# Substitutions in a nanobody against a Streptomyces ricin B lectin domain protein

Target, a ricin B lectin domain-containing protein from an unclassified Streptomyces: MTAAGPASASDVDWQILTSDSGRPGGIAQWSGPDTFRVCDNQADGLRAWGRATWGSGSSTTLQDANGAGTCTTGHTNSLKAGVPLTMEICLRDGPTGPLRYCVTKTGKA

Starting nanobody binder, numbered sequentially along its chain: QVQLQESGGGLVQAGGSLRLSCTVSGRILKSSSMGWFRQAAGKGREFVAAMYWNVDRSYHTDSVKGRFTISKDSAKNTMYLQMNSLKPEDTAVYYCAHQRNFLLIDLPDNYDNWGQGTQVTVSS

Here is the predicted structure of the unmutated complex.
């Protein structure tokens, strides 16, 4: 079948954006059952930093420092649909600098 | 694949207002973005405003901030551009565009579906 739909990219379950003005500099995305992505969406010398948190203290942290228009993909435990998942997305100067423009949202896996 | 249809362009005096509409046929993905671009005679396509479809977040180019507002009506699958305080330099063909992706929403090369355009002419 020659489908003309979004053949090369899967949709995501939900996403959050950094709170900076203009084009958001960082994006975090969840796609069940286990995929967490952090994307750098600005060419301003800041990297995207993100964290996913689930259960009673499990977490994973990603940074994307590969330039604007790139993503870093990581994985959680396999999560059943509907369990709570918190994502946080921020911008950061260097690998250990202060986190800025952070947005946090709790959604479902 | 989505299909896009603009409407609402026309001739207006400086200081006036227009509202452009972009009706979308097809399914818009949660991660998609939509945008308005414009092309004045003899120039390339210029970013005007864009929004993420499933997040309450939009971005406007500096020259239209405070004057133009992008919005949507999800039930009607329609995006809008409210243009206030229009100036002669806003004269252009305005295009709506759809990107299945979510990165770099102000770059026209990242958009894969385009409407045919609607003319906005602002007279002094």
């Amino acid at each position: 079948m020659t489908a003309a739909g979004p053949a090369s990219a899967s949709d995501v379950d939900w996403q959050i954006l950094t709170s900076d003005s203009g084009r958001p500099g960082g994006i975090a995305q969840w796609s069940g059952p286990d995929t967490f992505r952090v994307c750098d969406n600005q060419a301003d010398g800041l990297r995207a930093w993100g964290r996913a948190t689930w259960g009673s203290g499990s977490s994973t942290t990603l940074q994307d420092a590969n330039g604007a228009g790139t993503c870093t993909t990581g994985h959680t435990n396999s999560l059943k649909a509907g369990v709570p998942l918190t994502m946080e997305i921020c911008l950061r100067d260097g690998p250990t600098g202060p986190l800025r423009y952070c947005v946090t949202k709790t959604g479902k896996a | 694949q989505v299909q896009l249809q603009e409407s609402g362009g026309g001739l207006v005096q400086a200081g006036g207002s227009l509202r452009l509409s972009c009706t979308v046929s097809g399914r818009i993905l949660k991660s998609s973005s939509m945008g308005w671009f414009r092309q004045a005679a003899g120039k390339g396509r210029e970013f005007v405003a864009a929004m993420y479809w499933n997040v309450d977040r939009s971005y406007h180019t500096d020259s239209v901030k405070g004057r133009f507002t992008i919005s949507k009506d999800s039930a009607k699958n329609t995006m809008y551009l409210q243009m206030n305080s229009l100036k002669p330099e806003d004269t252009a063909v305005y295009y709506c565009a759809h990107q299945r992706n979510f990165l770099l929403i102000d770059l026209p090369d990242n958009y894969d579906n385009w409407g045919q355009g609607t003319q906005v002419t602002v007279s002094s």

Nothing was measured in a lab: every structure and effect here is a computed prediction.

## Glycine in place of Arg57

The Gly57 candidate's predicted binding roughly paralleled that of the reference, initially the starting nanobody. In the binder's CDR2, arginine had packed against target Leu17 and Pro24, formed a salt bridge with Asp20 and hydrogen-bonded to the target backbone. Glycine only grazed Leu17, so that network appeared dispensable. The reference stayed unchanged.

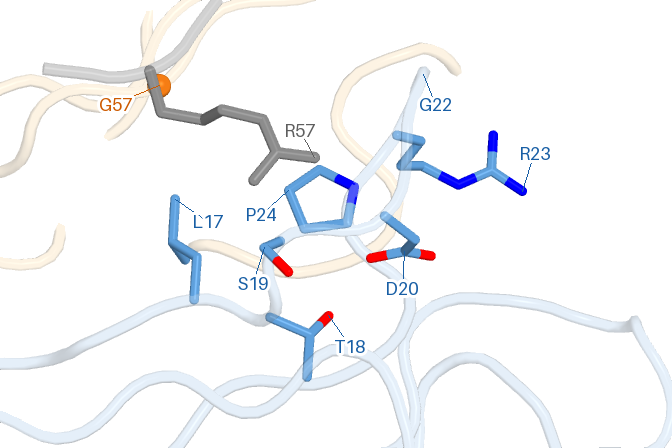
Glycine (orange) in place of Arg57 (gray), with target residues including Leu17, Asp20 and Pro24 (blue). These views use one predicted model apiece and draw its polar contacts as dashes; only those that persist from model to model count as bonds in the text.

## Phenylalanine in place of Leu104

The sequence containing Phe104 was predicted to bind about as tightly as the reference and was not kept. This CDR3 position retained its backbone hydrogen bond to target Asn41 and its packing against Gly69. The ring added packing with target Arg23, Asn41 and Ala68, while binder Tyr52 lost target Ile27.

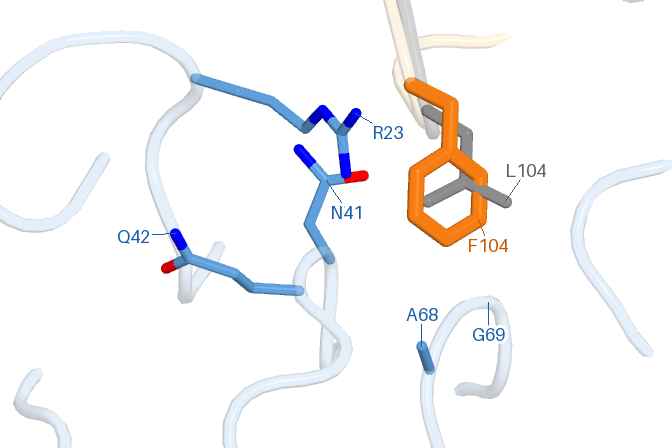
Phenylalanine in place of Leu104, with target Arg23, Asn41, Ala68 and Gly69.

## Arginine in place of Tyr52

As a result of this CDR2 substitution, predicted affinity fell sharply. Tyrosine had rested on target Leu17, Pro24 and Ile27 and hydrogen-bonded to Asn41. The arginine candidate could not be placed reliably, perhaps because a flexible, charged side chain suited that nonpolar patch poorly.

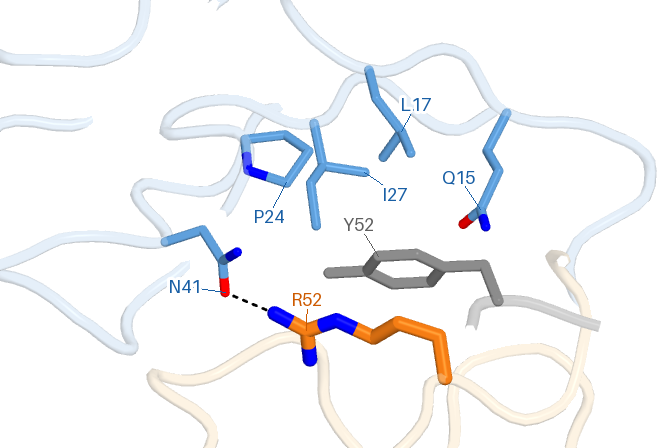
Arginine in place of Tyr52, with target Leu17, Pro24, Ile27 and Asn41.

## Arginine in place of Lys30

With Arg30 in CDR1, binding was expected to stay about level with the reference. Arginine preserved the backbone hydrogen bond to target Asp11, adding salt bridges to Asp11 and Asp13 and a bond to the Val12 backbone. These brought no clear gain, and lysine stayed.

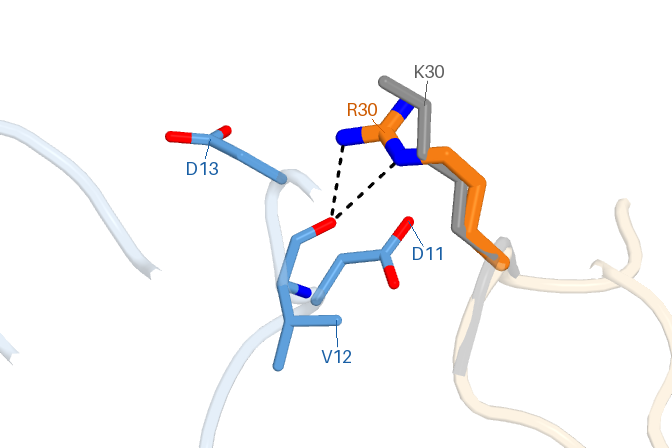
Arginine in place of Lys30, with target Asp11, Val12 and Asp13.

## Glutamate in place of Tyr52, tryptophan in place of Phe102, lysine in place of Ile105

This candidate's predicted affinity was greatly diminished, and its binding position was uncertain. In CDR3, Phe102 had packed against target Ile27, Gln29, Cys39 and Cys71, while Ile105 had only brushed Arg23. Another charge at binder position 52 was a plausible culprit, though not an isolated one.

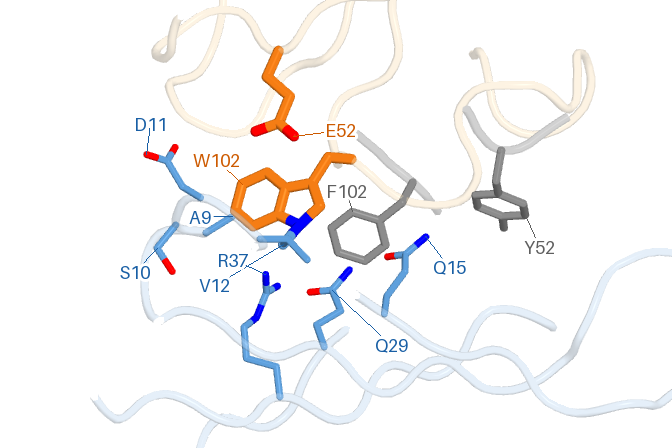
Glutamate in place of Tyr52 and tryptophan in place of Phe102, with target Asp11, Gln15, Gln29 and Arg37.

## Serine in place of Phe102

The Ser102 candidate outperformed the reference in predicted binding and replaced it. Serine traded the ring's packing for a hydrogen bond to target Gln15. Binder Leu103 gained target Cys39 and binder Lys30 gained target Asp13, although binder Tyr52 lost target Ile27. A small polar residue may have let the loops settle better.

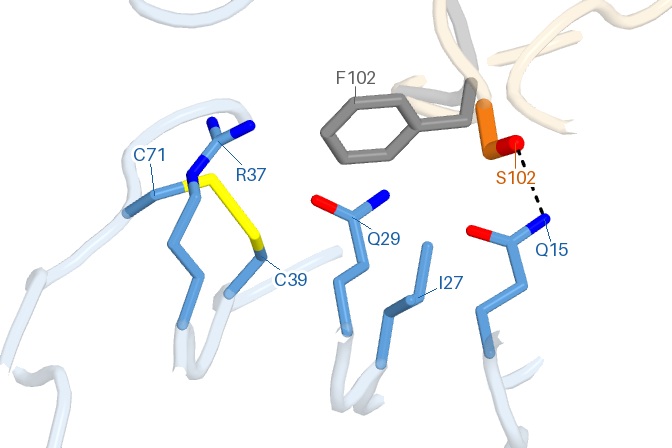
Serine in place of Phe102, with target Gln15, Ile27, Gln29 and Cys39.

## Methionine in place of Tyr59

The sequence containing Met59 was predicted to bind more tightly and became the reference, retaining Ser102. Both CDR2 side chains packed against target Gly22 and Arg23, but packing on Arg23 also passed from binder Asp106 to Leu104. Flexible methionine may have accommodated that arginine better.

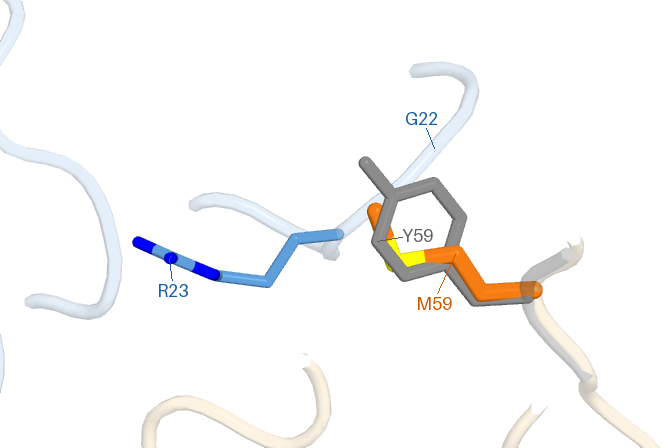
Methionine in place of Tyr59, with target Gly22 and Arg23.

## Leucine in place of Met34, phenylalanine in place of Ser102, asparagine in place of Leu104

These substitutions together lowered predicted affinity steeply. Binder position 34 made no lasting contact either way. Phe102 returned to target Ile27, Gln29 and Cys39 at the expense of the Gln15 bond. Asn104 hydrogen-bonded to target Arg23 but gave up leucine's packing. Either CDR3 change could have contributed.

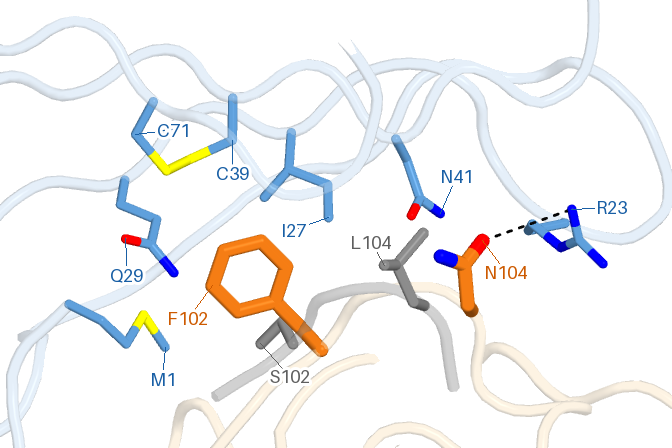
Phenylalanine in place of Ser102 and asparagine in place of Leu104, with target Arg23, Ile27, Cys39 and Asn41.

## Methionine in place of Lys30

With Met30, binding was expected to decrease relative to the reference. Methionine packed against target Asp13 and Trp14, and the backbone bonds of binder residues 30 and 31 shifted from target Asp11 to Asp13. Since arginine had been tolerated, positive charge may have helped position CDR1 on this acidic stretch.

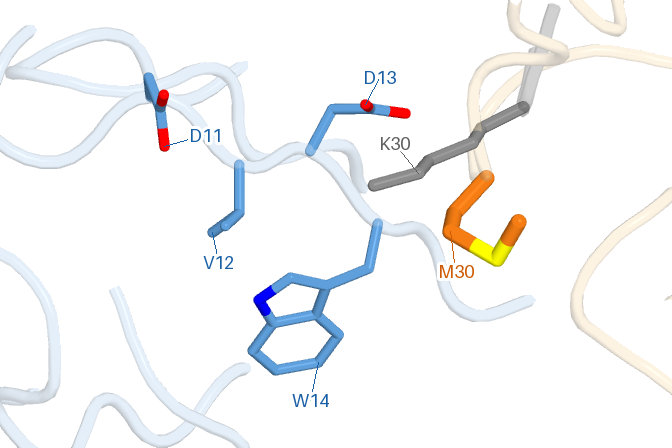
Methionine in place of Lys30, with target Asp11, Asp13 and Trp14.

## Leucine in place of Asp106

Predicted affinity was much diminished with Leu106 in CDR3. Leucine packed against target Arg23 but could not reproduce aspartate's salt bridge to it, and binder Leu104 lost its contact with that arginine. The charge pair apparently mattered.

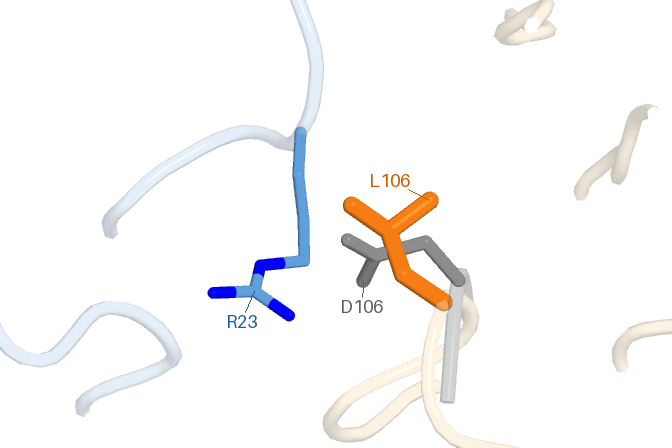
Leucine in place of Asp106, with target Arg23.

## Phenylalanine in place of Tyr52, methionine in place of Leu107, lysine in place of Asn110

This candidate's predicted binding surpassed the reference, and all three substitutions were carried forward. Phe52 covered target Leu17 and Pro24 as tyrosine had. In the binder's CDR3, position 107 still only skimmed target Arg23, and position 110 made no persistent contact. The contacts did not explain the gain or single out a substitution.

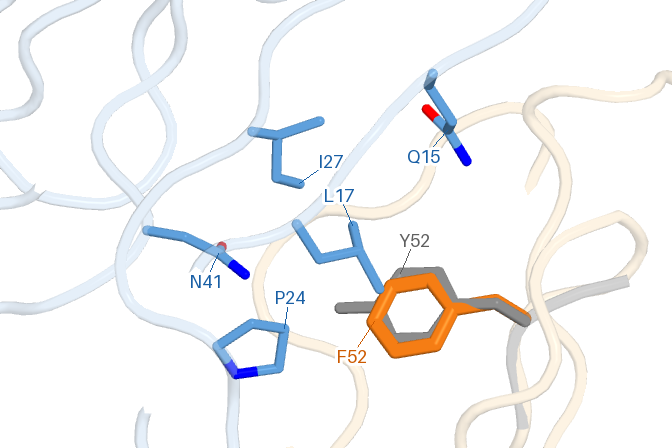
Phenylalanine in place of Tyr52, with target Leu17, Pro24 and Ile27.

## Tyrosine in place of Met59, phenylalanine in place of Ser102, asparagine in place of Lys110

The sequence containing these reversions was predicted to bind far more loosely. Tyr59 kept the packing on target Gly22 and Arg23, and Asn110 had no stable partner. Phe102 recovered its original contacts but lost the bond to target Gln15. The result fitted the earlier gains from Ser102 and Met59 without separating their effects.

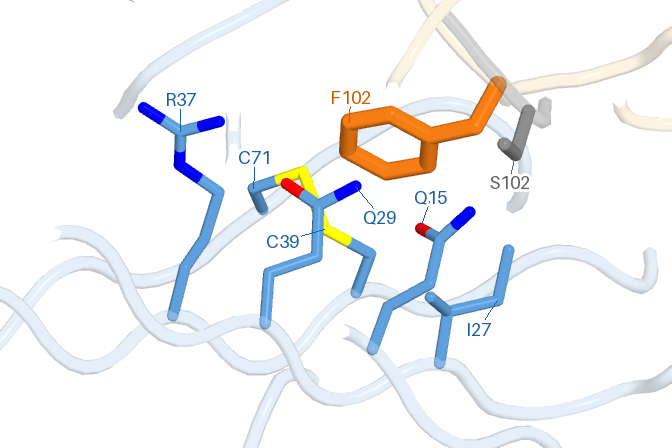
Phenylalanine in place of Ser102, with target Gln15, Ile27, Cys39 and Cys71.

## Tryptophan in place of Arg27, leucine in place of Val55, proline in place of Ser102

As a result of these substitutions, predicted affinity dropped sharply. Trp27 in CDR1 lost arginine's salt bridge to target Asp11, and binder Lys30 and Ser31 lost their backbone bonds to it. Leu55 in CDR2 kept target Leu17 but not Gln15, while Pro102 lacked serine's hydroxyl for bonding to Gln15. No single loss could be blamed.

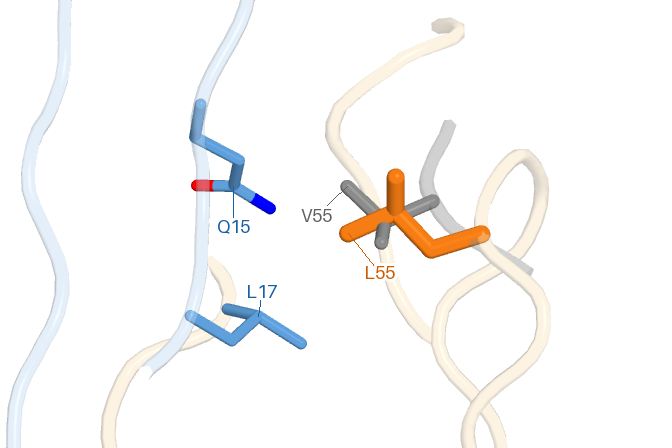
Leucine in place of Val55, with target Gln15 and Leu17.

## Asparagine in place of Arg27

With Asn27 alone, binding was expected to stay near the reference, which was retained. The salt bridge to target Asp11 disappeared with nothing in its place, suggesting that its loss alone had not caused the preceding decline.

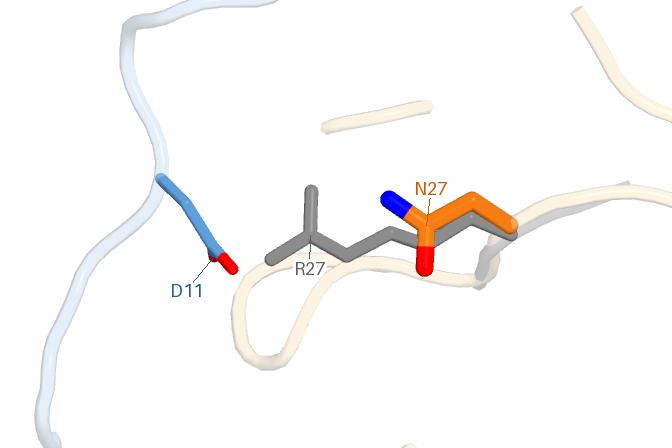
Asparagine in place of Arg27, with target Asp11.

## Isoleucine in place of Leu29, histidine in place of Ser31, tyrosine in place of Asn101

Predicted affinity was far below the reference. In CDR1, Ile29 moved from target Asp11 to Ala9 and Ser10, and His31 exchanged a backbone bond to Asp11 for contacts with Asp13 and Trp14. Tyr101 in CDR3 newly reached target Pro6, Ala7 and Ser8. These additions apparently did not offset CDR1's lost hold on Asp11.

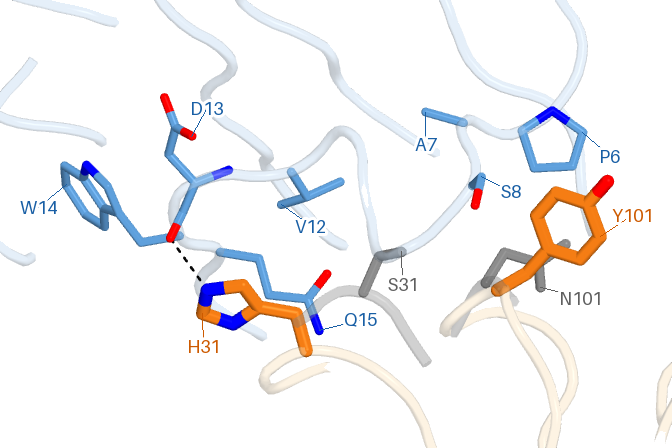
Histidine in place of Ser31 and tyrosine in place of Asn101, with target Pro6, Ala7, Asp13 and Trp14.

## Histidine in place of Asn101

The His101 candidate's predicted binding roughly matched the reference, and it was not adopted. Neither side chain touched the target consistently, which probably explained the tolerance.

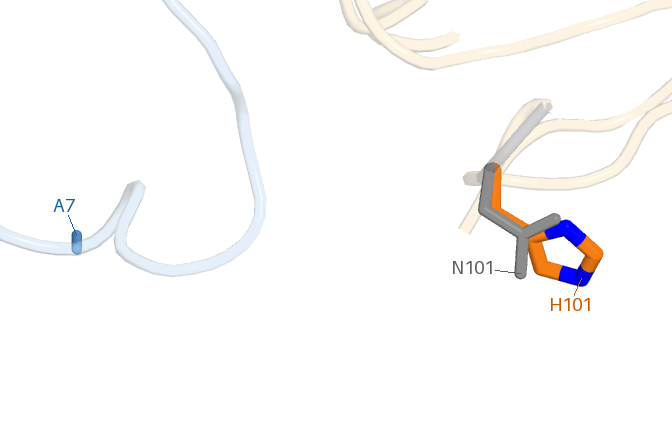
Histidine in place of Asn101, with target Ala7.

## Isoleucine in place of Phe52

The sequence containing Ile52 was predicted to bind more loosely. Isoleucine still contacted target Leu17 and Pro24, and CDR1 even gained hydrogen bonds. A flat ring may have covered this patch better than a branched side chain.

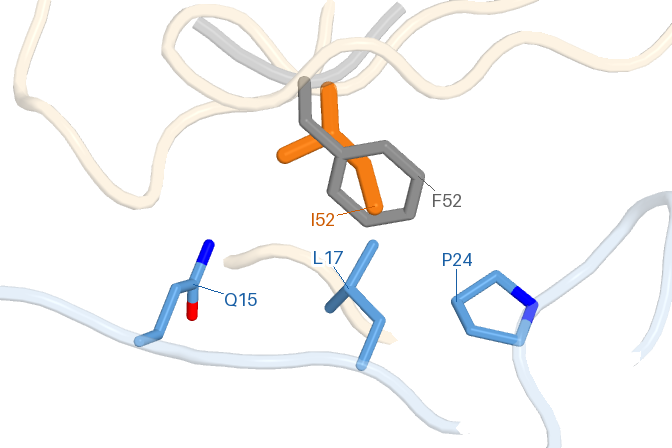
Isoleucine in place of Phe52, with target Leu17 and Pro24.

## Leucine in place of Arg27, asparagine in place of Ser31, aspartate in place of Arg100

As a result of these substitutions, predicted affinity decreased. Asp100 in CDR3 bonded to target Ser8 and Ala9, which arginine had scarcely reached, and Asn31 bonded to the target backbone at Val12 and Asp13. However, binder residues 27, 29, 30 and 31 all lost their contacts with target Asp11, possibly outweighing those additions.

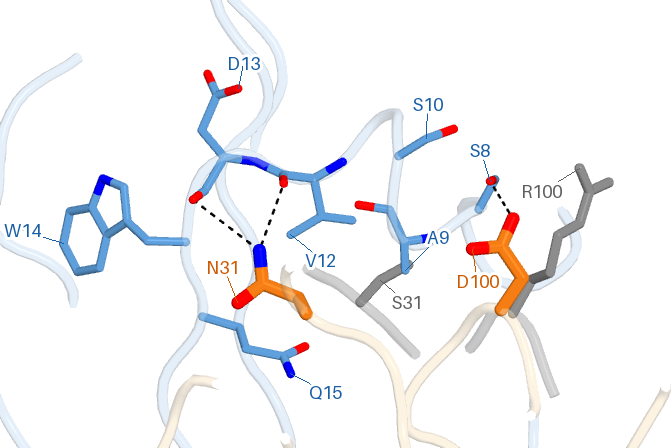
Asparagine in place of Ser31 and aspartate in place of Arg100, with target Ser8, Ala9, Val12 and Asp13.

## Methionine in place of Leu104

With Met104, binding was expected to remain about level, and leucine stayed. Methionine reproduced the packing on target Arg23, Asn41, Ala68 and Gly69 and the backbone bond to Asn41. This site seemed to accept several sizable hydrophobic residues.

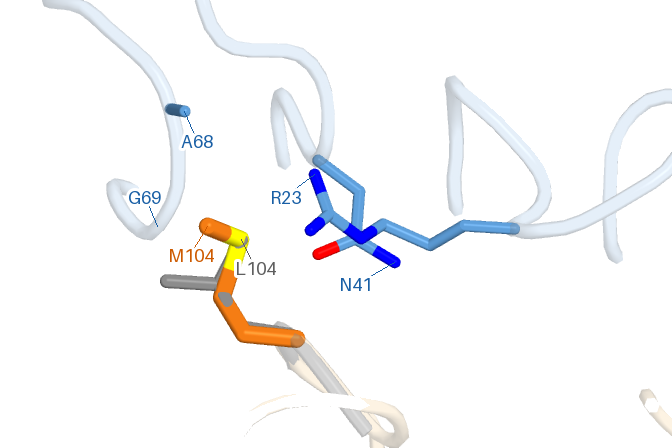
Methionine in place of Leu104, with target Arg23, Asn41, Ala68 and Gly69.

## The final design

The best design carried Phe52, Met59, Ser102, Met107 and Lys110. It was predicted to bind far better than the starting nanobody, with a confidently modelled interface.

Final sequence: QVQLQESGGGLVQAGGSLRLSCTVSGRILKSSSMGWFRQAAGKGREFVAAMFWNVDRSMHTDSVKGRFTISKDSAKNTMYLQMNSLKPEDTAVYYCAHQRNSLLIDMPDKYDNWGQGTQVTVSS

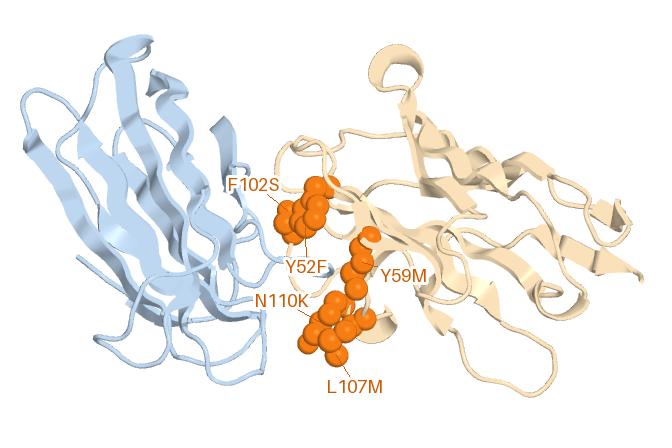
The final complex, with the target pale blue, the binder pale orange and side chains differing from the start as orange spheres.

## What the predictions favored

The predictions favored an aromatic ring at binder position 52 over target Leu17 and Pro24, and methionine at 59 against target Gly22 and Arg23. In CDR3, they preferred small, polar serine at 102 beside target Gln15, a sizable hydrophobic residue at 104 near target Asn41 and Gly69, and aspartate at 106 paired with target Arg23. In CDR1, they favored lysine or arginine at 30, with the backbones of binder residues 30 and 31 bonded to target Asp11.

They disfavored charge or isoleucine at binder position 52, phenylalanine at 102, and nonpolar replacements at 30 or 106. Candidates that shifted CDR1 off target Asp11 were also predicted to bind less well, even with new contacts elsewhere. The side chains of binder Arg27 and Arg57 appeared dispensable when tested singly, so a modelled salt bridge was not enough to mark a position as important.